Nanobody swaps against a Streptomyces nucleotidyl transferase domain

A protein surface that mixes greasy side chains, charges and exposed backbone poses an awkward chemical problem. A binder gains by covering the nonpolar parts, but every polar group it takes away from water needs a new partner. The site considered here is such a surface, formed by helices, strands and loops of a polymerase nucleotidyl transferase domain-containing protein from Streptomyces.

Target sequence: MTAMHSSSIRDLRTVADRLLKESPDFKIYLFGSTIRGVSNPQDTDIAIIYPEGSLKLAHRVAERYRTLNFSPPVEVIALSQSEQEEFDFLSSVGASLLWPFPDSN

Starting nanobody: QVQLQESGGGLVQPGGSLRLSCAASGDTSGIYMVGWYRQAPGHQRELVAVKEVLGSQLYTESVKGRFTISRDNARKMVYLQMNSLKPEDTAVYYCNAKVILDDGDGDEKYTYWGQGTQVTVSS

Predicted complex (target, then binder):
Amino acid sequence: MTAMHSSSIRDLRTVADRLLKESPDFKIYLFGSTIRGVSNPQDTDIAIIYPEGSLKLAHRVAERYRTLNFSPPVEVIALSQSEQEEFDFLSSVGASLLWPFPDSN
Amino acid sequence: QVQLQESGGGLVQPGGSLRLSCAASGDTSGIYMVGWYRQAPGHQRELVAVKEVLGSQLYTESVKGRFTISRDNARKMVYLQMNSLKPEDTAVYYCNAKVILDDGDGDEKYTYWGQGTQVTVSS
Repeated sequence: MTAMHSSSIRDLRTVADRLLKESPDFKIYLFGSTIRGVSNPQDTDIAIIYPEGSLKLAHRVAERYRTLNFSPPVEVIALSQSEQEEFDFLSSVGASLLWPFPDSN
Repeated sequence: QVQLQESGGGLVQPGGSLRLSCAASGDTSGIYMVGWYRQAPGHQRELVAVKEVLGSQLYTESVKGRFTISRDNARKMVYLQMNSLKPEDTAVYYCNAKVILDDGDGDEKYTYWGQGTQVTVSS
């Protein structure tokens, strides 16, 4: 099992849909053991990349993920766009885009 | 305001270890992220590691597996454990803290820096 269960992914996307509906410059990624295909991942690793000036909203989204009753438990980090550029985190961990996600509709 | 004081730098042989400490004082209640940066002579300051107060940590590629950032919230300390040190790790190391303050006009984001501690790795 190299990918998350699809209902689990939908739950993660629902958090973003509800909180970020009018915030189109946010991006949310999965990374870590869940992406690498480890059979028993110990956590669900999420990165929130937010535009400058949106720190409070980013922290609200992060806190919502941390309080979600999710298995395996969510670990989340929030980086501004400039912090991601400075650190190049997403490439270094092979992150995969979770949200926004163009559904079939 | 937050004041940051680094310590623990020094001279070490290649392959050796150092533990840097960063003491935070002042109004630390708004700190949401702490980090370590370094600057070698003639170079720009570069990110080494960051840690969210309530979350995960990140490292620049060249230190992964060798350095560990950690925090002791009760003592208001941030640490950088540096193992398997190499000559290219030679730099002044700076601690920083990112703070959000609600001052009634809106939320503002501030970054505070320490004055740095020298790490020299040479045989």

All structures and binding outcomes described here come from computation, and none from experiment. Residues are numbered sequentially along each chain, without an antibody numbering scheme. Each variant is made from, and compared with, the best design so far, called the reference.

The first variant carries D107S in the binder's CDR3. The starting nanobody cannot be placed reliably on the target, so D107 has no known partners. Predicted affinity is about the same, and the swap is not kept. S107 makes no consistent contact with the target.

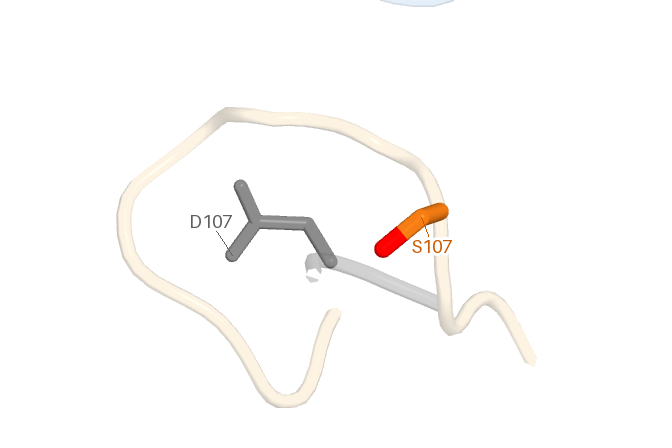
D107S, with the old binder laid onto the new pose, the old side chain in gray and the new one in orange; target residues, blue in the close-ups, are too distant to be drawn here. Throughout, dashed lines are the polar contacts of just the one model drawn; the text follows the consensus of the predictions, so the two can differ.

S56G removes a small polar side chain from CDR2, again with no dependable starting pose to show what it touches. This variant is more likely to bind, by the model, and becomes the reference. G56 forms a hydrogen bond from backbone to backbone with V76, in a strand of the target. Glycine's small size and conformational freedom probably let CDR2 lie close against that strand.

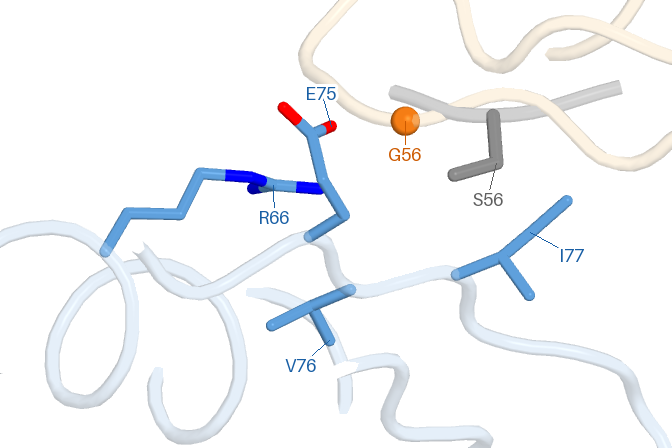
S56G with target R66, E75, V76 and I77.

G56P puts proline in place of the glycine bonded to target V76. Predicted affinity is far lower, so G56 stays. The nanobody no longer has a reliable placement. Proline lacks an amide hydrogen and restricts the backbone, and either property could prevent pairing with the strand.

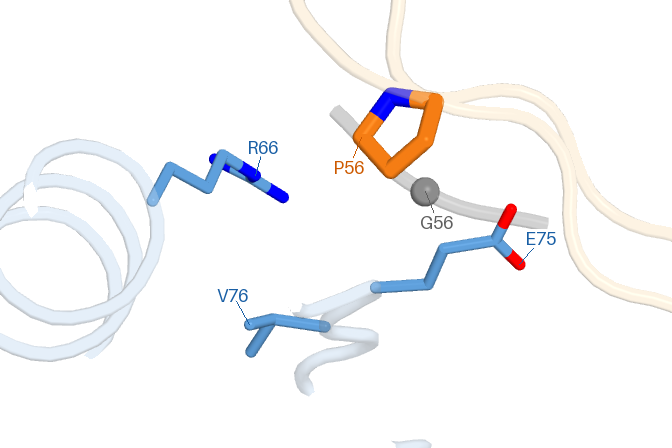
G56P beside target R66, E75 and V76.

L58R changes a CDR2 leucine that rests against target F31, I77 and F89. The swap is expected to reduce affinity sharply and is dropped. No convincing pose emerges, plausibly because this nonpolar patch offers nothing to compensate for burying arginine's charge.

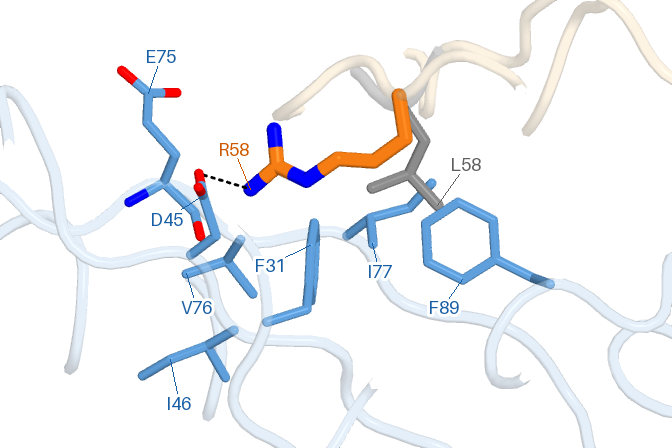
L58R with target F31, D45, I46, E75, V76, I77 and F89.

L54Y, also in CDR2, replaces a leucine whose backbone hydrogen bonds to target R66. Predicted affinity is higher, and Y54 joins the reference. The bond to R66 persists, the backbone of binder Q57 gains a bond to target T44, and binder Y37 loses contact with target F87. The tyrosine itself shows no new interaction, so the benefit may come from a small adjustment of the loop.

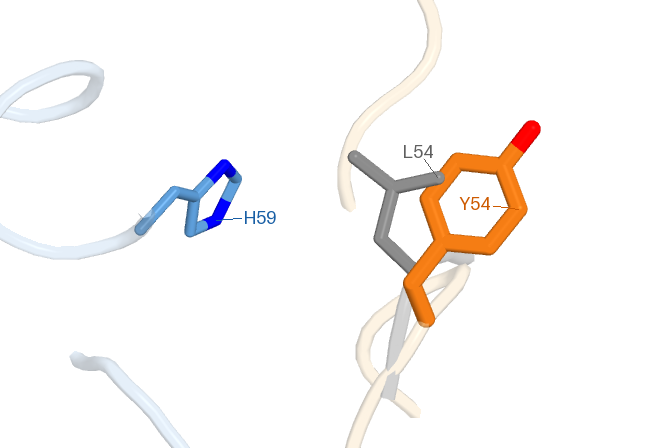
L54Y next to target H59.

G56A adds a methyl group to the binder residue that pairs with target V76. By the model, this variant is far less likely to bind, and glycine is retained. A56 still makes the backbone bond, although binder Q57 loses its bond to target T44. Taken with the serine and proline results, this suggests that the position needs glycine's lack of bulk or its unusual backbone angles as well as the hydrogen bond.

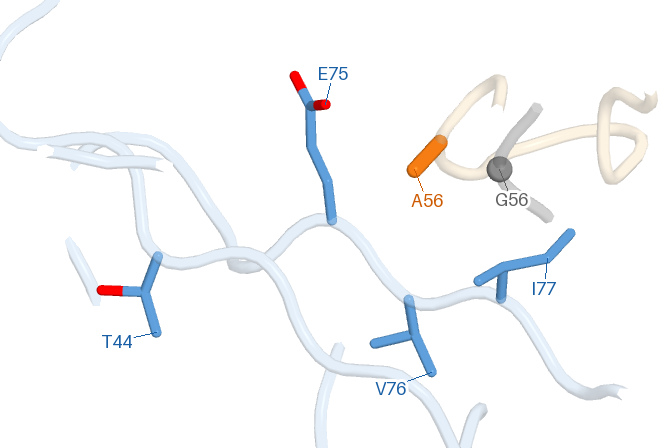
G56A with target T44, E75, V76 and I77.

E52R reverses the charge of a CDR2 glutamate that hydrogen bonds to target H59 and the backbone of A78, while lying against I77 and A78. Predicted affinity is much lower, and the reference stands. The variant cannot be positioned with confidence. A long, positive side chain may fit poorly here, near target H59 and R66.

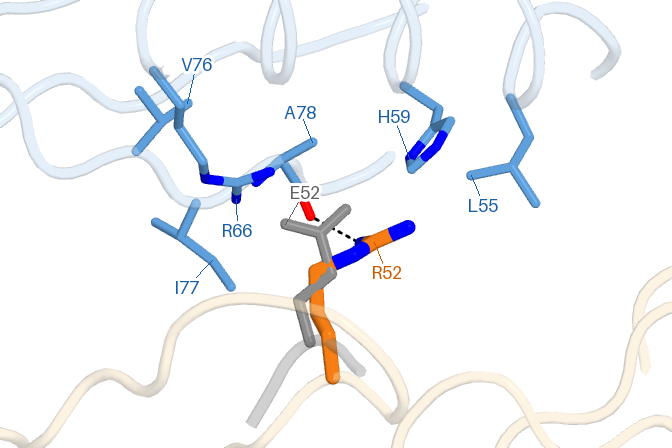
Binder swap E52R among target L55, H59, R66, V76, I77 and A78.

V50N puts a polar amide where a CDR2 valine touches target F87. It is expected to reduce affinity greatly, so V50 remains. The model finds no trustworthy arrangement for the complex. Asparagine probably gives up water at this spot without finding a good hydrogen bond partner.

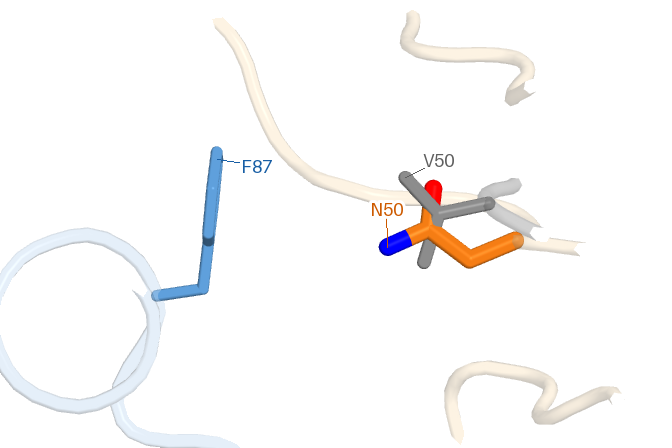
V50N beside target F87.

K109E reverses a charge in CDR3, where the lysine forms a salt bridge with the target's own E52. The swap is expected to enhance affinity and is carried forward. E109 hydrogen bonds to target Y50 and lies against Y50 and L55. Binder Y32 also gains a bond to Y50, while binder M33 and Y37 meet target I77 and F87, respectively. In exchange, binder Y32 loses its bond to target E83, binder V50 leaves F87, and binder Y54 loses its bond to R66. The new grip around target Y50 seems to outweigh these losses and the old salt bridge.

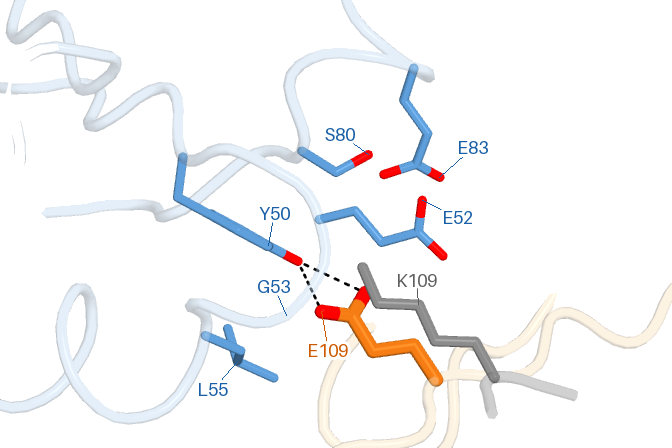
K109E with target Y50, E52, G53, L55, S80 and E83.

M33R replaces a CDR1 methionine that sits against target I77 and L79. Predicted affinity is essentially unchanged, and the reference keeps methionine. R33 bonds to the backbone of target A78 and forms a salt bridge with E83, but binder K98 loses its own bridge to E83. Other contacts appear at target H59 and F87 and disappear at S92 and V93, so the gains and losses may simply cancel.

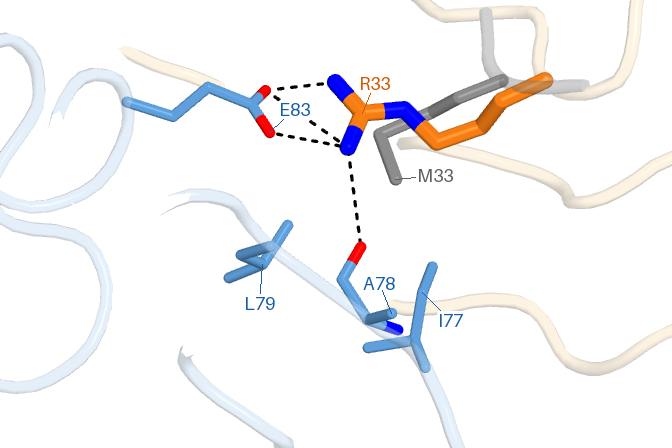
M33R with target I77, A78, L79 and E83.

E52S shortens the binder glutamate that touches target I77 and bonds to H59 and the A78 backbone. By the model, the variant is about as likely to bind as the reference, and it is not adopted. S52 still touches I77 and bonds to the backbone of target V76. Binder Y32 and Y54 move against H59, while binder E61 loses a backbone bond to target S92. The negative charge thus appears dispensable, with a small polar residue tolerated where arginine is not.

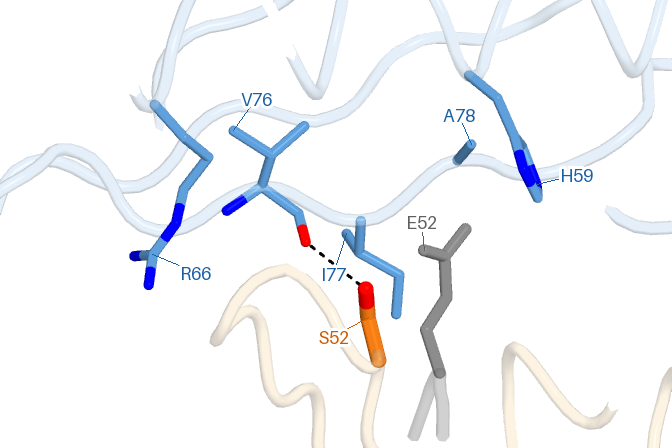
Binder swap E52S with target H59, R66, V76, I77 and A78.

L58I moves the branch point of the binder side chain now touching target F31, F89 and V93. Predicted affinity is lower, and the variant is set aside. I58 contacts target F31, D45, E75, I77 and F89, and binder K64 gains a salt bridge with D45. However, binder Y32 and E52 lose their bonds to target Y50 and H59, and binder M33 leaves target L79. Branching next to the backbone may nudge the nanobody away from those partners.

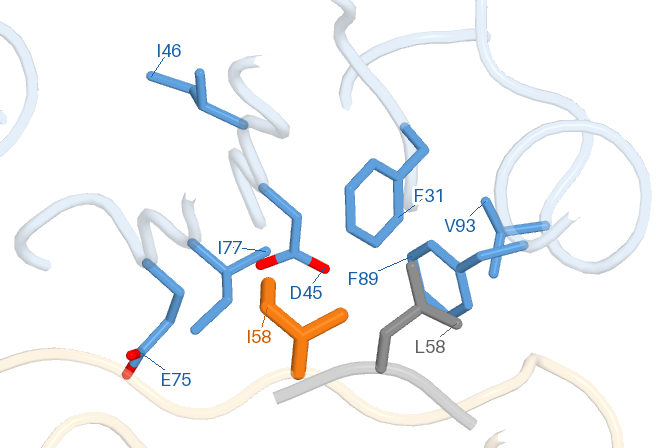
L58I amid target F31, D45, I46, E75, I77, F89 and V93.

Y32F removes the hydroxyl from a CDR1 tyrosine that bonds to target Y50 and leans on L55. Predicted affinity holds about level, and tyrosine stays. F32 keeps the L55 contact without the hydrogen bond, and binder M33 loses touch with target I77. The hydroxyl apparently contributes little, perhaps because water serves Y50 equally well.

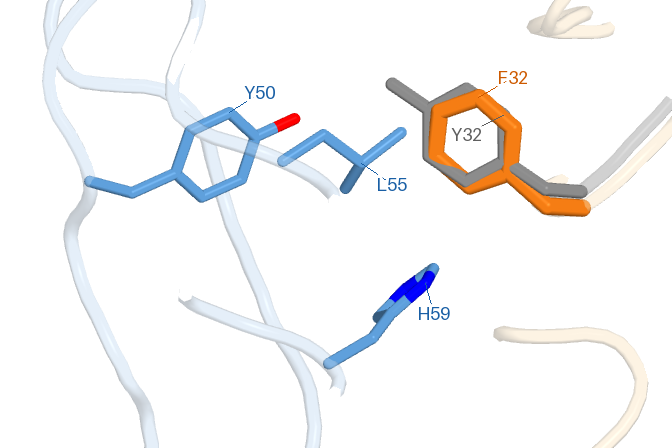
Y32F with target Y50, L55 and H59.

The next variant combines M33R, E52S and L58I. In the reference, binder M33 touches target I77 and L79, binder E52 engages H59, I77 and A78, and binder L58 covers F31, F89 and V93. Together the swaps are expected to enhance affinity, and all three enter the reference.

The pose shifts. R33 keeps methionine's contacts while bonding to the A78 backbone and pairing with target E83. S52 touches I77 and bonds to the V76 backbone, and I58 reaches F31, I77, F89 and V93. Binder Y32 and Y54 settle against target H59, with Y54 also meeting A62, although binder E61 loses its bond to target S92 and binder K98 fits less closely against E83. Alone, two of these swaps are neutral and one is unfavorable, so the benefit belongs to the combination. Possibly the smaller S52 allows a pose in which R33 and I58 both fit.

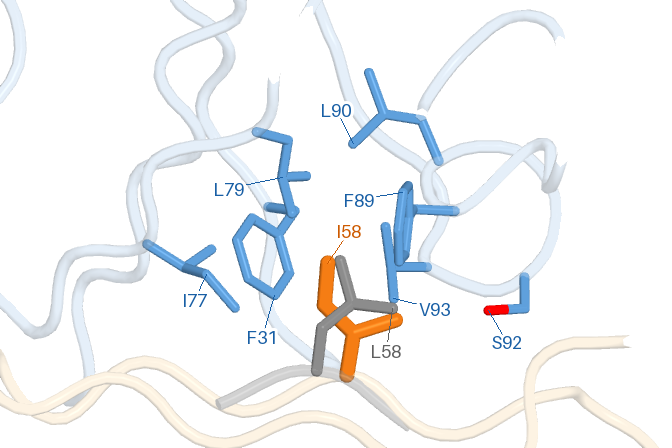
L58I in the combined variant, with target F31, I77, L79, F89, L90, S92 and V93.

R33S, G56L and G106R together alter all three CDRs. Binder R33 engages target I77, A78, L79 and E83, G56 pairs with target V76, and G106 only grazes target K56. The variant is much less likely to bind, by the model, and none of the swaps is kept. No reliable pose is found. G56L is a reasonable suspect given the other results at that position, but its effect cannot be separated from those of R33S and G106R.

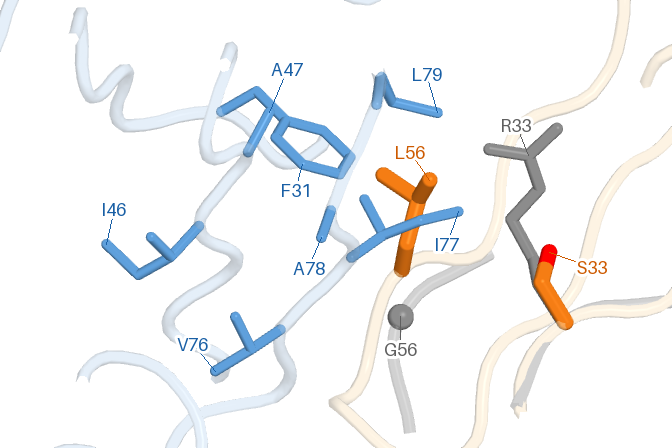
G56L and R33S, with the variant laid onto the earlier design's pose, near target F31, I46, A47, V76, I77, A78 and L79.

Y32L replaces the binder tyrosine that bonds to target Y50 and now rests on both L55 and H59. There is little change in predicted affinity, and the reference is retained. L32 preserves the L55 and H59 contacts. Binder K98 gains contact with L55, while binder Y54 and D107 lose hydrogen bonds to target E63 and K56. As with phenylalanine, nonpolar bulk seems sufficient here.

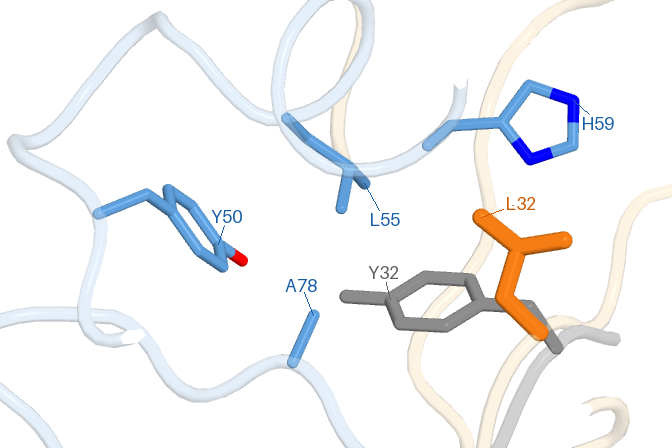
Y32L with target Y50, L55, H59 and A78.

G55R adds a long, charged side chain to a CDR2 glycine that only brushes target E75 and V76. The swap is expected to reduce affinity and is discarded. R55 lies against target R66, bringing positive charges together. Despite some new contacts elsewhere, binder R33 loses its hold on target I77 and L79, and binder Y32 loses its bond to Y50. Repulsion is a likely cause, though lost glycine flexibility may contribute.

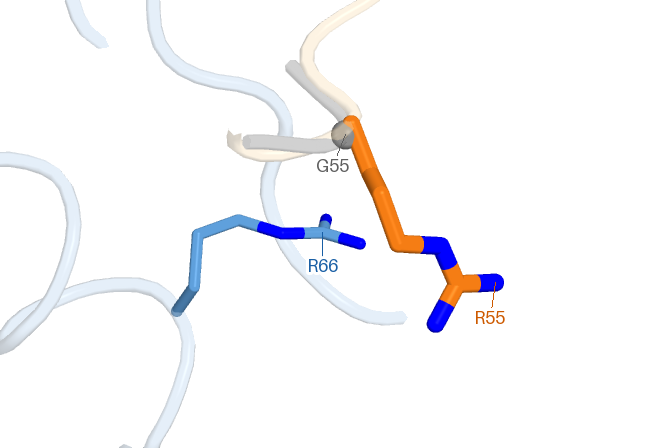
G55R near target R66, with the old binder laid onto the new pose.

G106T changes the CDR3 glycine that makes glancing contact with target K56. Predicted affinity stays about the same, and the swap is not taken up. The backbone of T106 hydrogen bonds to K56, a contact that may be too exposed to water to add much.

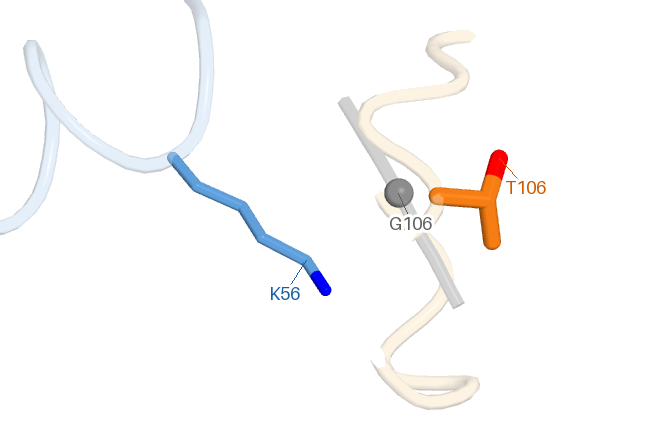
G106T beside target K56.

The best design overall carries M33R, E52S, L54Y, S56G, L58I and K109E. Its predicted affinity is far higher than that of the starting nanobody, and its interface is modelled with confidence.

Final nanobody: QVQLQESGGGLVQPGGSLRLSCAASGDTSGIYRVGWYRQAPGHQRELVAVKSVYGGQIYTESVKGRFTISRDNARKMVYLQMNSLKPEDTAVYYCNAKVILDDGDGDEEYTYWGQGTQVTVSS

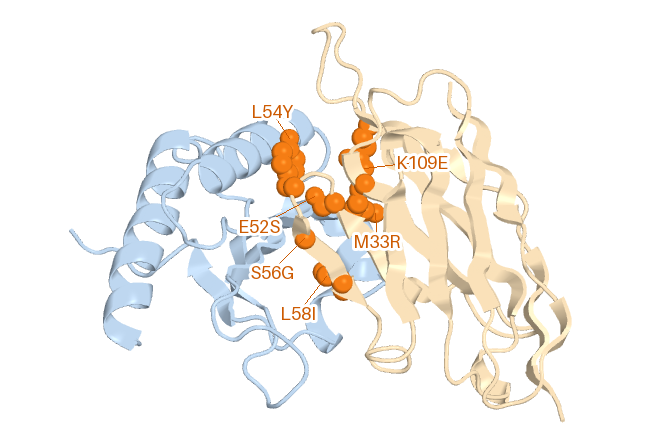
The whole final complex, with the target in pale blue, the binder in pale orange and the side chains that differ from the start as orange spheres.

The predictions favor a binder whose CDR2 lies closely along the target strand around V76. Binder Y54 and G56 both bond to the backbone of V76, and glycine is preferred at 56 over every alternative tried. Tyrosine is favored over leucine at 54, and in the final pose it covers the target helix at H59, A62, E63 and R66. Nonpolar side chains suit binder positions 50 and 58, which between them cover target F31, I77, F89 and V93. Framework Y37 and L47 extend this cover over target F87 and F89.

Around that core, the predictions favor R33, S52 and I58 as a set, with binder R33 and K98 pairing with target E83. Glutamate is preferred to lysine at binder position 109, where it meets target Y50 and L55, even though it sits near the like charge of E83. Binder position 32 accepts tyrosine, phenylalanine or leucine against target L55, and position 106 accepts glycine or threonine.

The changes to avoid, by the model, are a side chain at binder position 56, arginine at 52, 55 or 58, asparagine at 50, and isoleucine at 58 without its companion swaps. An added hydrogen bond or salt bridge does not by itself promise higher predicted affinity; this target appears to reward polar contacts that leave the backbone pairing and nonpolar cover intact.